The site on this target posed a problem of mixed chemistry: aromatic rings and prolines, which suit nonpolar partners, lay among charged side chains and backbone groups that need precisely placed polar ones. The target was a large polyvalent protein-associated domain-containing protein from Bacillaceae, possibly just one domain of it, and the binder was an antibody Fv. All structures and outcomes were computed rather than measured, with each effect inferred by comparing predicted interfaces.

Target: MKFDILKADEKFRYQLLSRMKQDCYYYLGNGGRNPENLWASNEEKQLKTMKELWKSFPPTDTPEWLTWEDIVSLESRMIGNSSQQTTLDLNS

Starting design: VH: QVQLVESGGGVVQPGRSLRLSCAASGFTFSYYFMHWVRQAPGKGLEWVAVIYPDGDIKSYIESVKGRFTISRDNSKNTLYLQMNSLRVEDTAVYYCALHYYSGSQNIFNWGQGTLVTVSS VL: DVVMTQSPLSLAVTLGQPASISCRSTQSLVTFQGYISLNWFQQRPGQSPRRLIYKASNRDSGVPDRFSGSESGTDFTLKISRVEAEDVGLYYCMQDLQYPWTFGQGTKVEIK

A model of the two together, with the target as the first chain:
């Protein structure tokens, strides 16, 4: 069954985005970069879904606890390289 | 220091096209919503369009839908407004506006504007 | 669309005296997070607009404390406690709760 989370009410979307944010910090910390700790079970899907949820709010009502800059930073730490050298990463 | 500089305005006949540009500096352009706001001579302010930080989502005032296209090039720190099928009522100073927030703040910064005159 | 209605449209004030500008919206401007999506802008002659107040009552950076904003329901007020010569210009309220964002008609402030 496919739910469109972007059509859910504001409370659900805020709570889901908050959970997904916390999943990312756990993944980067004590979760040992295990993608099964992410709501989406996949780093790329996690960040894509977080961006969609974030953009589902009006510009003046995006969550105060999560900026677009924060999401971009999480994406870089979880998927992208942490330096300008990318010899081992598949991310260009 | 945030700077927004609009260009590309001019005098054109109805039905013609113009492309406005807004060069941005002093901040990380790709993090923020960008807007166009216009002001007809001697008239009030009218919001025209917004584009989201990654350029994925856009919204317009109804009177310009299908005629105007907002876009951005984050690699060049530049916002655009493609204005097609111009009408006399589109005559205005067009402002580029930065919308950003930090914590509970919601800050707008404005450019100096560029004049578009549509006259027959 | 949310309609914003300002009054008065023109205001002549003696230097050093208070000024008050009203704005009314056709609907509540309260966001899901509980903030009020109402802004006040100043446009001095020949200049671009500058935001004075956001979220109904918060002064933007660098705005003198003689400017204040307040609300009651769908009625909003911008006050200048002591008008100075540099306060001459146009003042607009604007809602940014939902697209399209809409402005009031503007209030012209002059020194008499």

Numbering runs sequentially along each chain, not by an antibody scheme. Binder residues are labelled heavy or light.

## Variant 1: heavy 101

Heavy p.Tyr101Phe, in CDR-H3, was likely a wash. The tyrosine only grazed target Pro59 and Thr62, and the phenylalanine was similarly loose near Thr60, Thr62 and Glu64. The hydroxyl apparently contributed little, and the starting design remained the running best.

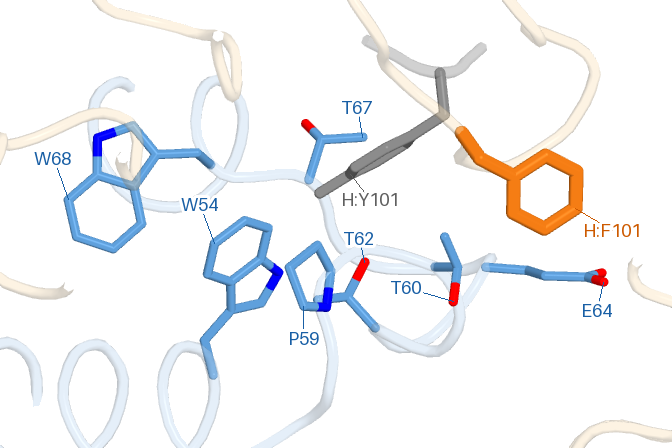
Heavy p.Tyr101Phe near target Pro59, Thr60, Thr62 and Glu64, with the old side chain gray, the new one orange and target residues blue. Here and below, any dashes link polar atoms that lie close in one sampled model; the text goes by what most predictions agree on, which may be fewer bonds.

## Variant 2: heavy 99

In the model, heavy p.His99Arg appeared to leave the binder no better or worse at binding. The CDR-H3 histidine rested against target Pro59 and Thr60, whereas arginine merely brushed Thr60. Those histidine contacts therefore seemed dispensable, but the swap was not kept.

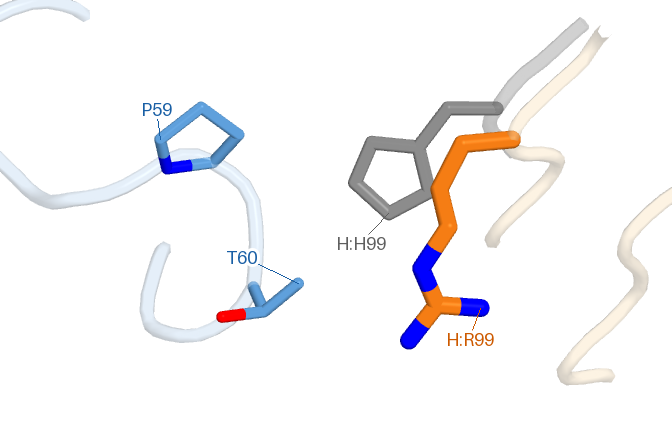
Heavy p.His99Arg with target Pro59 and Thr60.

## Variant 3: heavy 30 and 31

The heavy p.Ser30Asp/p.Tyr31Arg variant was predicted to bind less strongly than the running best. In CDR-H1, heavy 30 stayed at the fringe of target Trp68. Heavy Tyr31 had lain against target Glu69 and Val72, while arginine formed a salt bridge with Glu69. An exposed ion pair may repay little, since water already solvates both charges, but either swap could have been responsible.

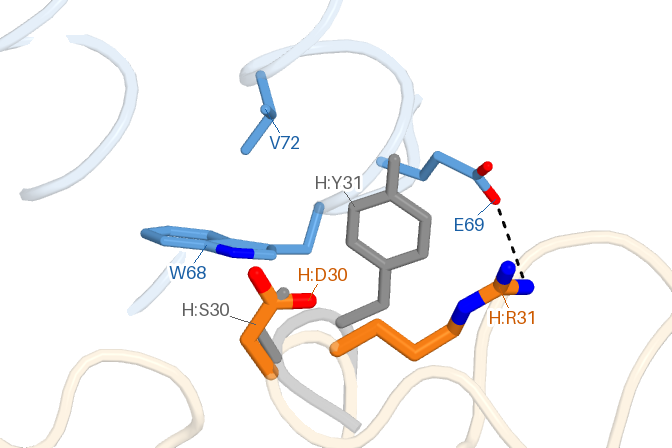
Heavy p.Ser30Asp/p.Tyr31Arg with target Trp68, Glu69 and Val72.

## Variant 4: heavy 57

Heavy p.Ile57Val was likely beneficial for binding, relative to the running best. Both side chains touched target Lys55 from CDR-H2. Elsewhere, heavy Tyr52 gained a hydrogen bond to the backbone of target Phe57, and light Phe32 lost its backbone hydrogen bond to target Asp61. Removing one carbon may have let the loop settle differently. The swap was carried forward.

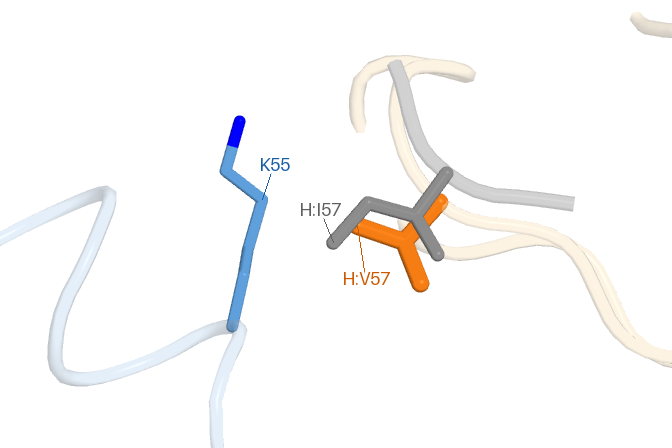
Heavy p.Ile57Val with target Lys55.

## Variant 5: heavy 54 and 56

The model suggested that heavy p.Asp54Tyr/p.Asp56Thr severely hindered recognition of the target. Both CDR-H2 aspartates had formed salt bridges with target Lys55, and heavy Asp54 also touched target Trp68. The variant could not be placed reliably, so its contacts were unknown. Losing both acids around the lysine was a plausible cause, as was the tyrosine's bulk.

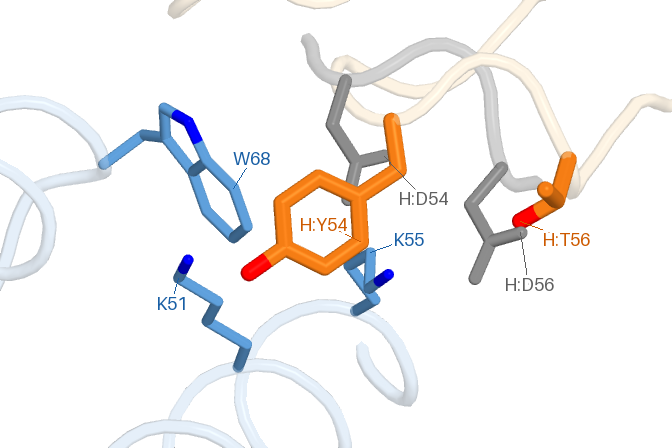
Heavy p.Asp54Tyr/p.Asp56Thr laid onto the earlier design's pose, with target Lys51, Lys55 and Trp68.

## Variant 6: heavy 101 and 104

Heavy p.Tyr101Gln/p.Ser104Glu was likely an improvement. Where tyrosine had skimmed the surface, glutamine sat against target Thr60 and hydrogen-bonded to its backbone. A flexible amide is well suited to reaching an exposed peptide group. Heavy 104 made no lasting contact as serine or glutamate, so the contacts pointed to glutamine, although the swaps were never separated. Both entered the running best.

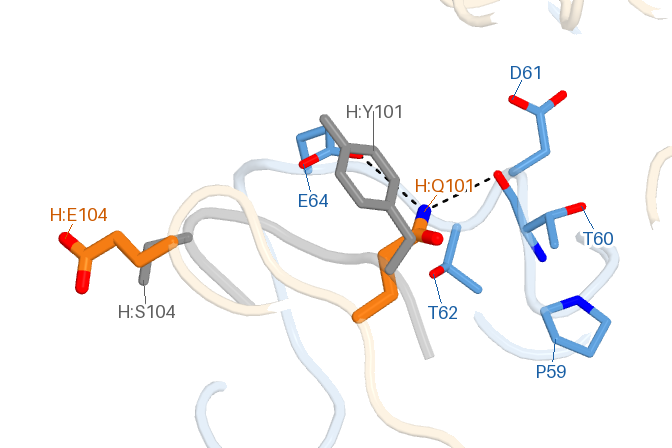
Heavy p.Tyr101Gln/p.Ser104Glu with target Pro59, Thr60, Asp61, Thr62 and Glu64.

## Variant 7: heavy 52 and 99

In the model, heavy p.Tyr52Phe/p.His99Gly appeared to leave the binder far worse at binding. Lacking the hydroxyl, phenylalanine lost the hydrogen bond to the target Phe57 backbone, and it also left Pro59. Glycine gave up the histidine's contact with that proline. Heavy 54, 56 and 57 all loosened against target Lys55, and new light-chain contacts did not compensate. The earlier tolerance of arginine at heavy 99 cast suspicion on heavy 52, though glycine could also have unsettled CDR-H3.

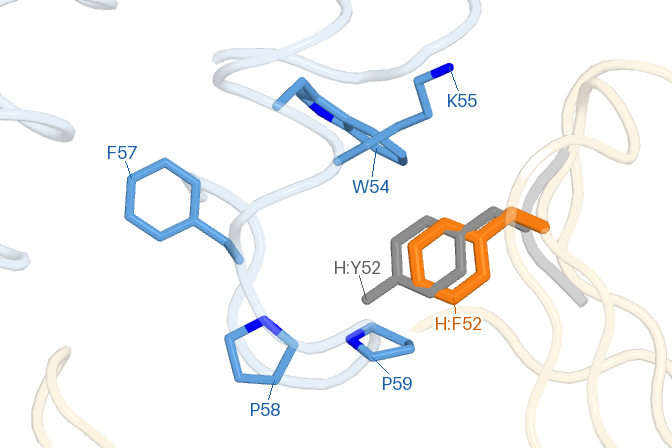
Heavy p.Tyr52Phe with target Trp54, Lys55, Phe57, Pro58 and Pro59.

## Variant 8: heavy 103 and light 31

The variant combining heavy p.Gly103Ser with light p.Thr31Asn was predicted to bind more strongly than the running best. Serine kept glycine's backbone hydrogen bond with target Glu64 and added close contact. In CDR-L1, threonine had by now only touched target Asp61, whereas asparagine also hydrogen-bonded to it, as suits an amide facing an acid.

Heavy Gln101 gained a hydrogen bond to the target Thr62 backbone, light Tyr35 gained one to Glu64, and light Phe32 exchanged target Lys11 for Phe57. Light Gln33 lost hydrogen bonds to target Tyr14 and Asp61. Both swaps were kept, with the credit undivided.

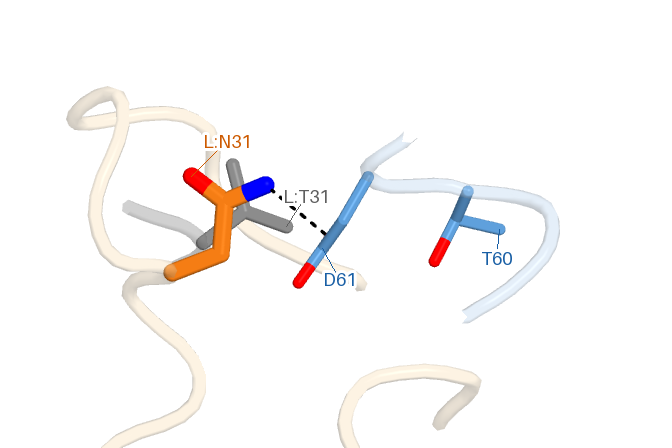
Light p.Thr31Asn with target Thr60 and Asp61.

## Variant 9: heavy 102

Heavy p.Ser102Lys was likely detrimental to binding, relative to the running best. Serine had scarcely reached target Glu64 and Thr67, while lysine lay against Thr67 and formed a salt bridge with Asp70. However, heavy Gln101 lost its bond to the target Thr62 backbone, suggesting that the larger residue disturbed its neighbour.

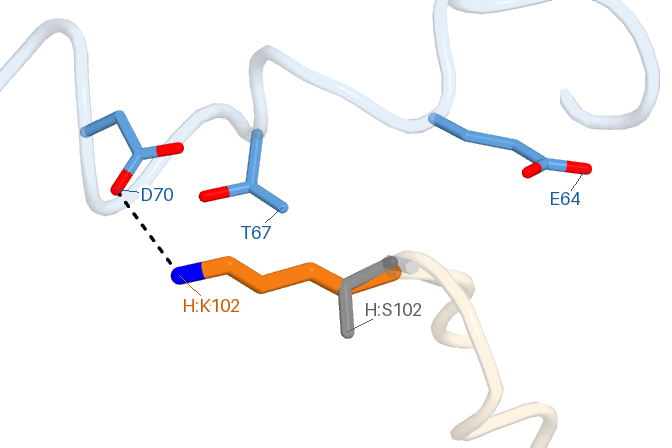
Heavy p.Ser102Lys with target Glu64, Thr67 and Asp70.

## Variant 10: light 32

The model suggested that light p.Phe32Arg hindered recognition of the target. The CDR-L1 ring had nestled among target Glu10, Tyr14, Phe57 and Asp61. Arginine kept only Glu10, with which it formed a salt bridge. Heavy Tyr100 and light Gln33 gained hydrogen bonds, but heavy Gln101 again lost its bond to target Thr62. This partly aromatic patch seemed to prefer a ring to a charge.

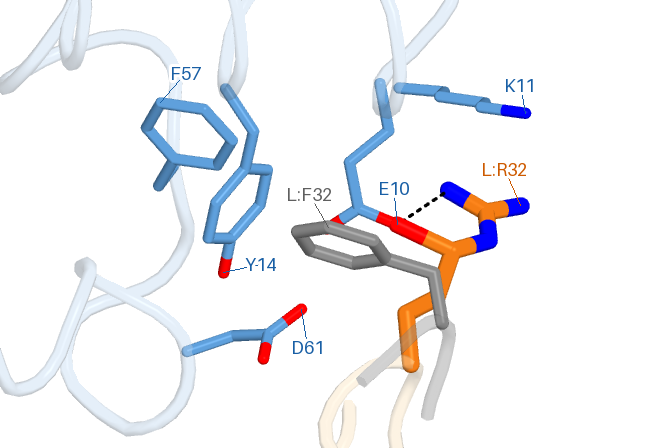
Light p.Phe32Arg with target Glu10, Lys11, Tyr14, Phe57 and Asp61.

## Variant 11: heavy 52 and 101

Heavy p.Tyr52Gln/p.Gln101Thr was likely a major setback. Glutamine at heavy 52 hydrogen-bonded to the target Lys55 backbone but lost the tyrosine's hold on Phe57 and Pro59. Threonine at heavy 101 touched target Glu64 and, perhaps being too short, made neither backbone bond to Thr60 or Thr62. Heavy 56 and 57 also loosened against target Lys55. With two anchors changed together, neither could take the blame alone.

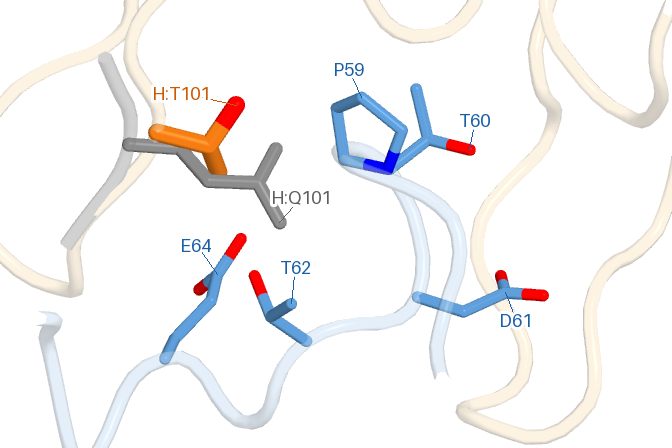
Heavy p.Gln101Thr with target Pro59, Thr60, Asp61, Thr62 and Glu64.

## Variant 12: heavy 30 and 33

In the model, heavy p.Ser30Thr/p.Phe33Tyr appeared to leave the binder worse at binding. Heavy 30 remained marginal, and tyrosine kept the phenylalanine's contacts with target Trp54 and Pro59, so direct contacts did not explain the result. Elsewhere, heavy Gln101 lost its bond to target Thr62, and light Phe32 shifted from target Phe57 to Lys11. The added hydroxyl may have fitted poorly in this nonpolar spot.

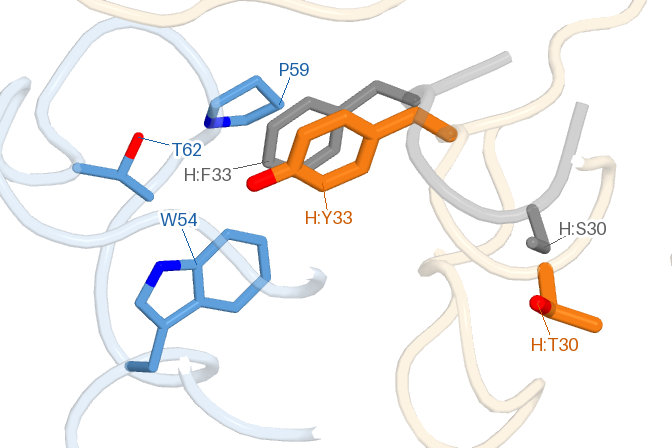
Heavy p.Ser30Thr/p.Phe33Tyr with target Trp54, Pro59 and Thr62.

## Variant 13: light 33 and 96

The light p.Gln33Met/p.Asp96His variant was predicted to bind about as strongly as the running best. Methionine still touched target Tyr14 but replaced glutamine's hydrogen bond to the Asp61 backbone with simple contact. In CDR-L3, aspartate had hydrogen-bonded to target Thr60 through its own backbone, and histidine also bonded to that threonine. Both positions seemed tolerant, unless opposing effects cancelled. Neither swap was kept.

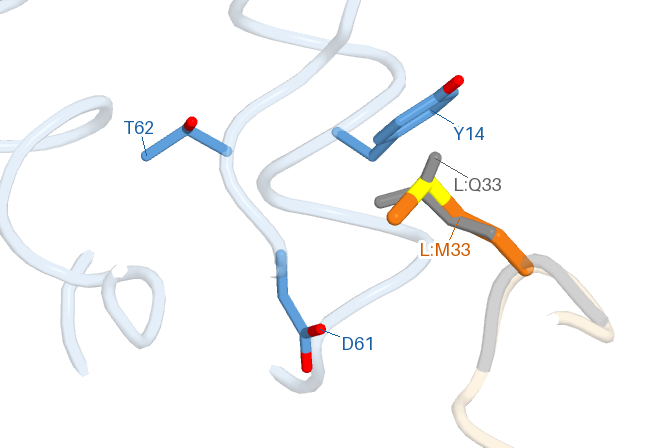
Light p.Gln33Met with target Tyr14, Asp61 and Thr62.

## Variant 14: heavy 53 and 102

Heavy p.Pro53Tyr/p.Ser102Phe was likely highly detrimental to binding, relative to the running best. The CDR-H2 proline had fitted against target Trp54 and Trp68, while the serine had been peripheral. No dependable bound arrangement emerged for the variant. Either large ring could have crowded the interface, and losing proline may also have altered the loop's shape.

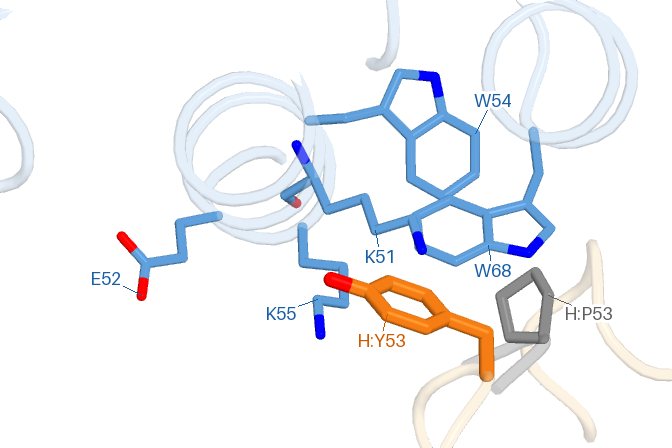
Heavy p.Pro53Tyr laid onto the earlier design's pose, with target Lys51, Glu52, Trp54, Lys55 and Trp68.

## Variant 15: heavy 30

The model suggested that heavy p.Ser30Gly did not appreciably affect recognition of the target. Serine and glycine alike hardly reached target Trp68, and the swap was not kept. The serine side chain thus seemed unimportant, which hinted, without proving it, that the partner swaps caused the losses in variants 3 and 12.

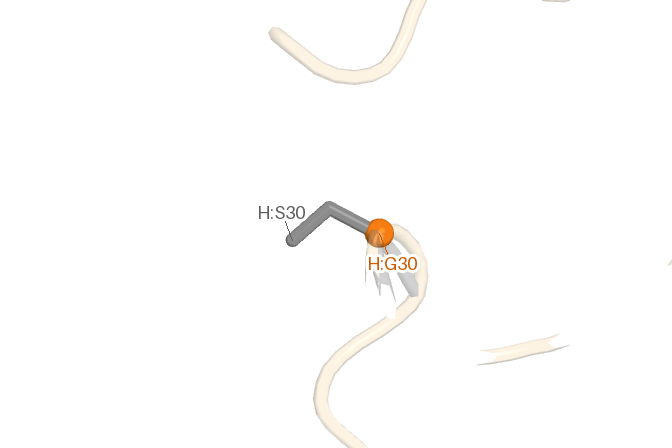
Heavy p.Ser30Gly, with no target residue close enough to be drawn.

## The design and its target

The overall best was variant 8, carrying heavy p.Ile57Val/p.Tyr101Gln/p.Gly103Ser/p.Ser104Glu and light p.Thr31Asn. It was predicted to bind far better than the starting design, with a confidently modelled interface.

Final design: VH: QVQLVESGGGVVQPGRSLRLSCAASGFTFSYYFMHWVRQAPGKGLEWVAVIYPDGDVKSYIESVKGRFTISRDNSKNTLYLQMNSLRVEDTAVYYCALHYQSSEQNIFNWGQGTLVTVSS VL: DVVMTQSPLSLAVTLGQPASISCRSTQSLVNFQGYISLNWFQQRPGQSPRRLIYKASNRDSGVPDRFSGSESGTDFTLKISRVEAEDVGLYYCMQDLQYPWTFGQGTKVEIK

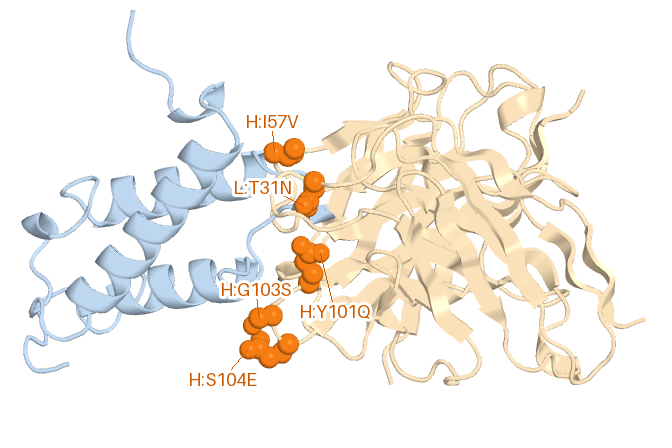
The whole final complex, with the target pale blue, the binder pale orange and side chains that differ from the start as orange spheres.

The predictions favored rings against the target's nonpolar surfaces. Heavy Phe33, heavy Tyr52, light Tyr99 and light Trp101 surrounded target Pro59, with the heavy Tyr52 hydroxyl also reaching the Phe57 backbone. Compact heavy Pro53 met target Trp54 and Trp68, and light Phe32 met Tyr14 and Phe57. Around target Lys55, the favored arrangement was acids at heavy 54 and 56 beside valine at heavy 57.

Along target Thr60 to Glu64, the predictions favored neutral hydrogen-bonding side chains: glutamine at heavy 101, serine at heavy 103 and asparagine at light 31, each adopted as part of a pair. Light Lys55, never varied, supplied a salt bridge to target Glu64.

The predictions argued against trading a well-seated ring for a salt bridge, adding bulk at heavy 53 or 102, and removing the acids around target Lys55 or the tyrosine at heavy 52, though much of that evidence came from paired swaps.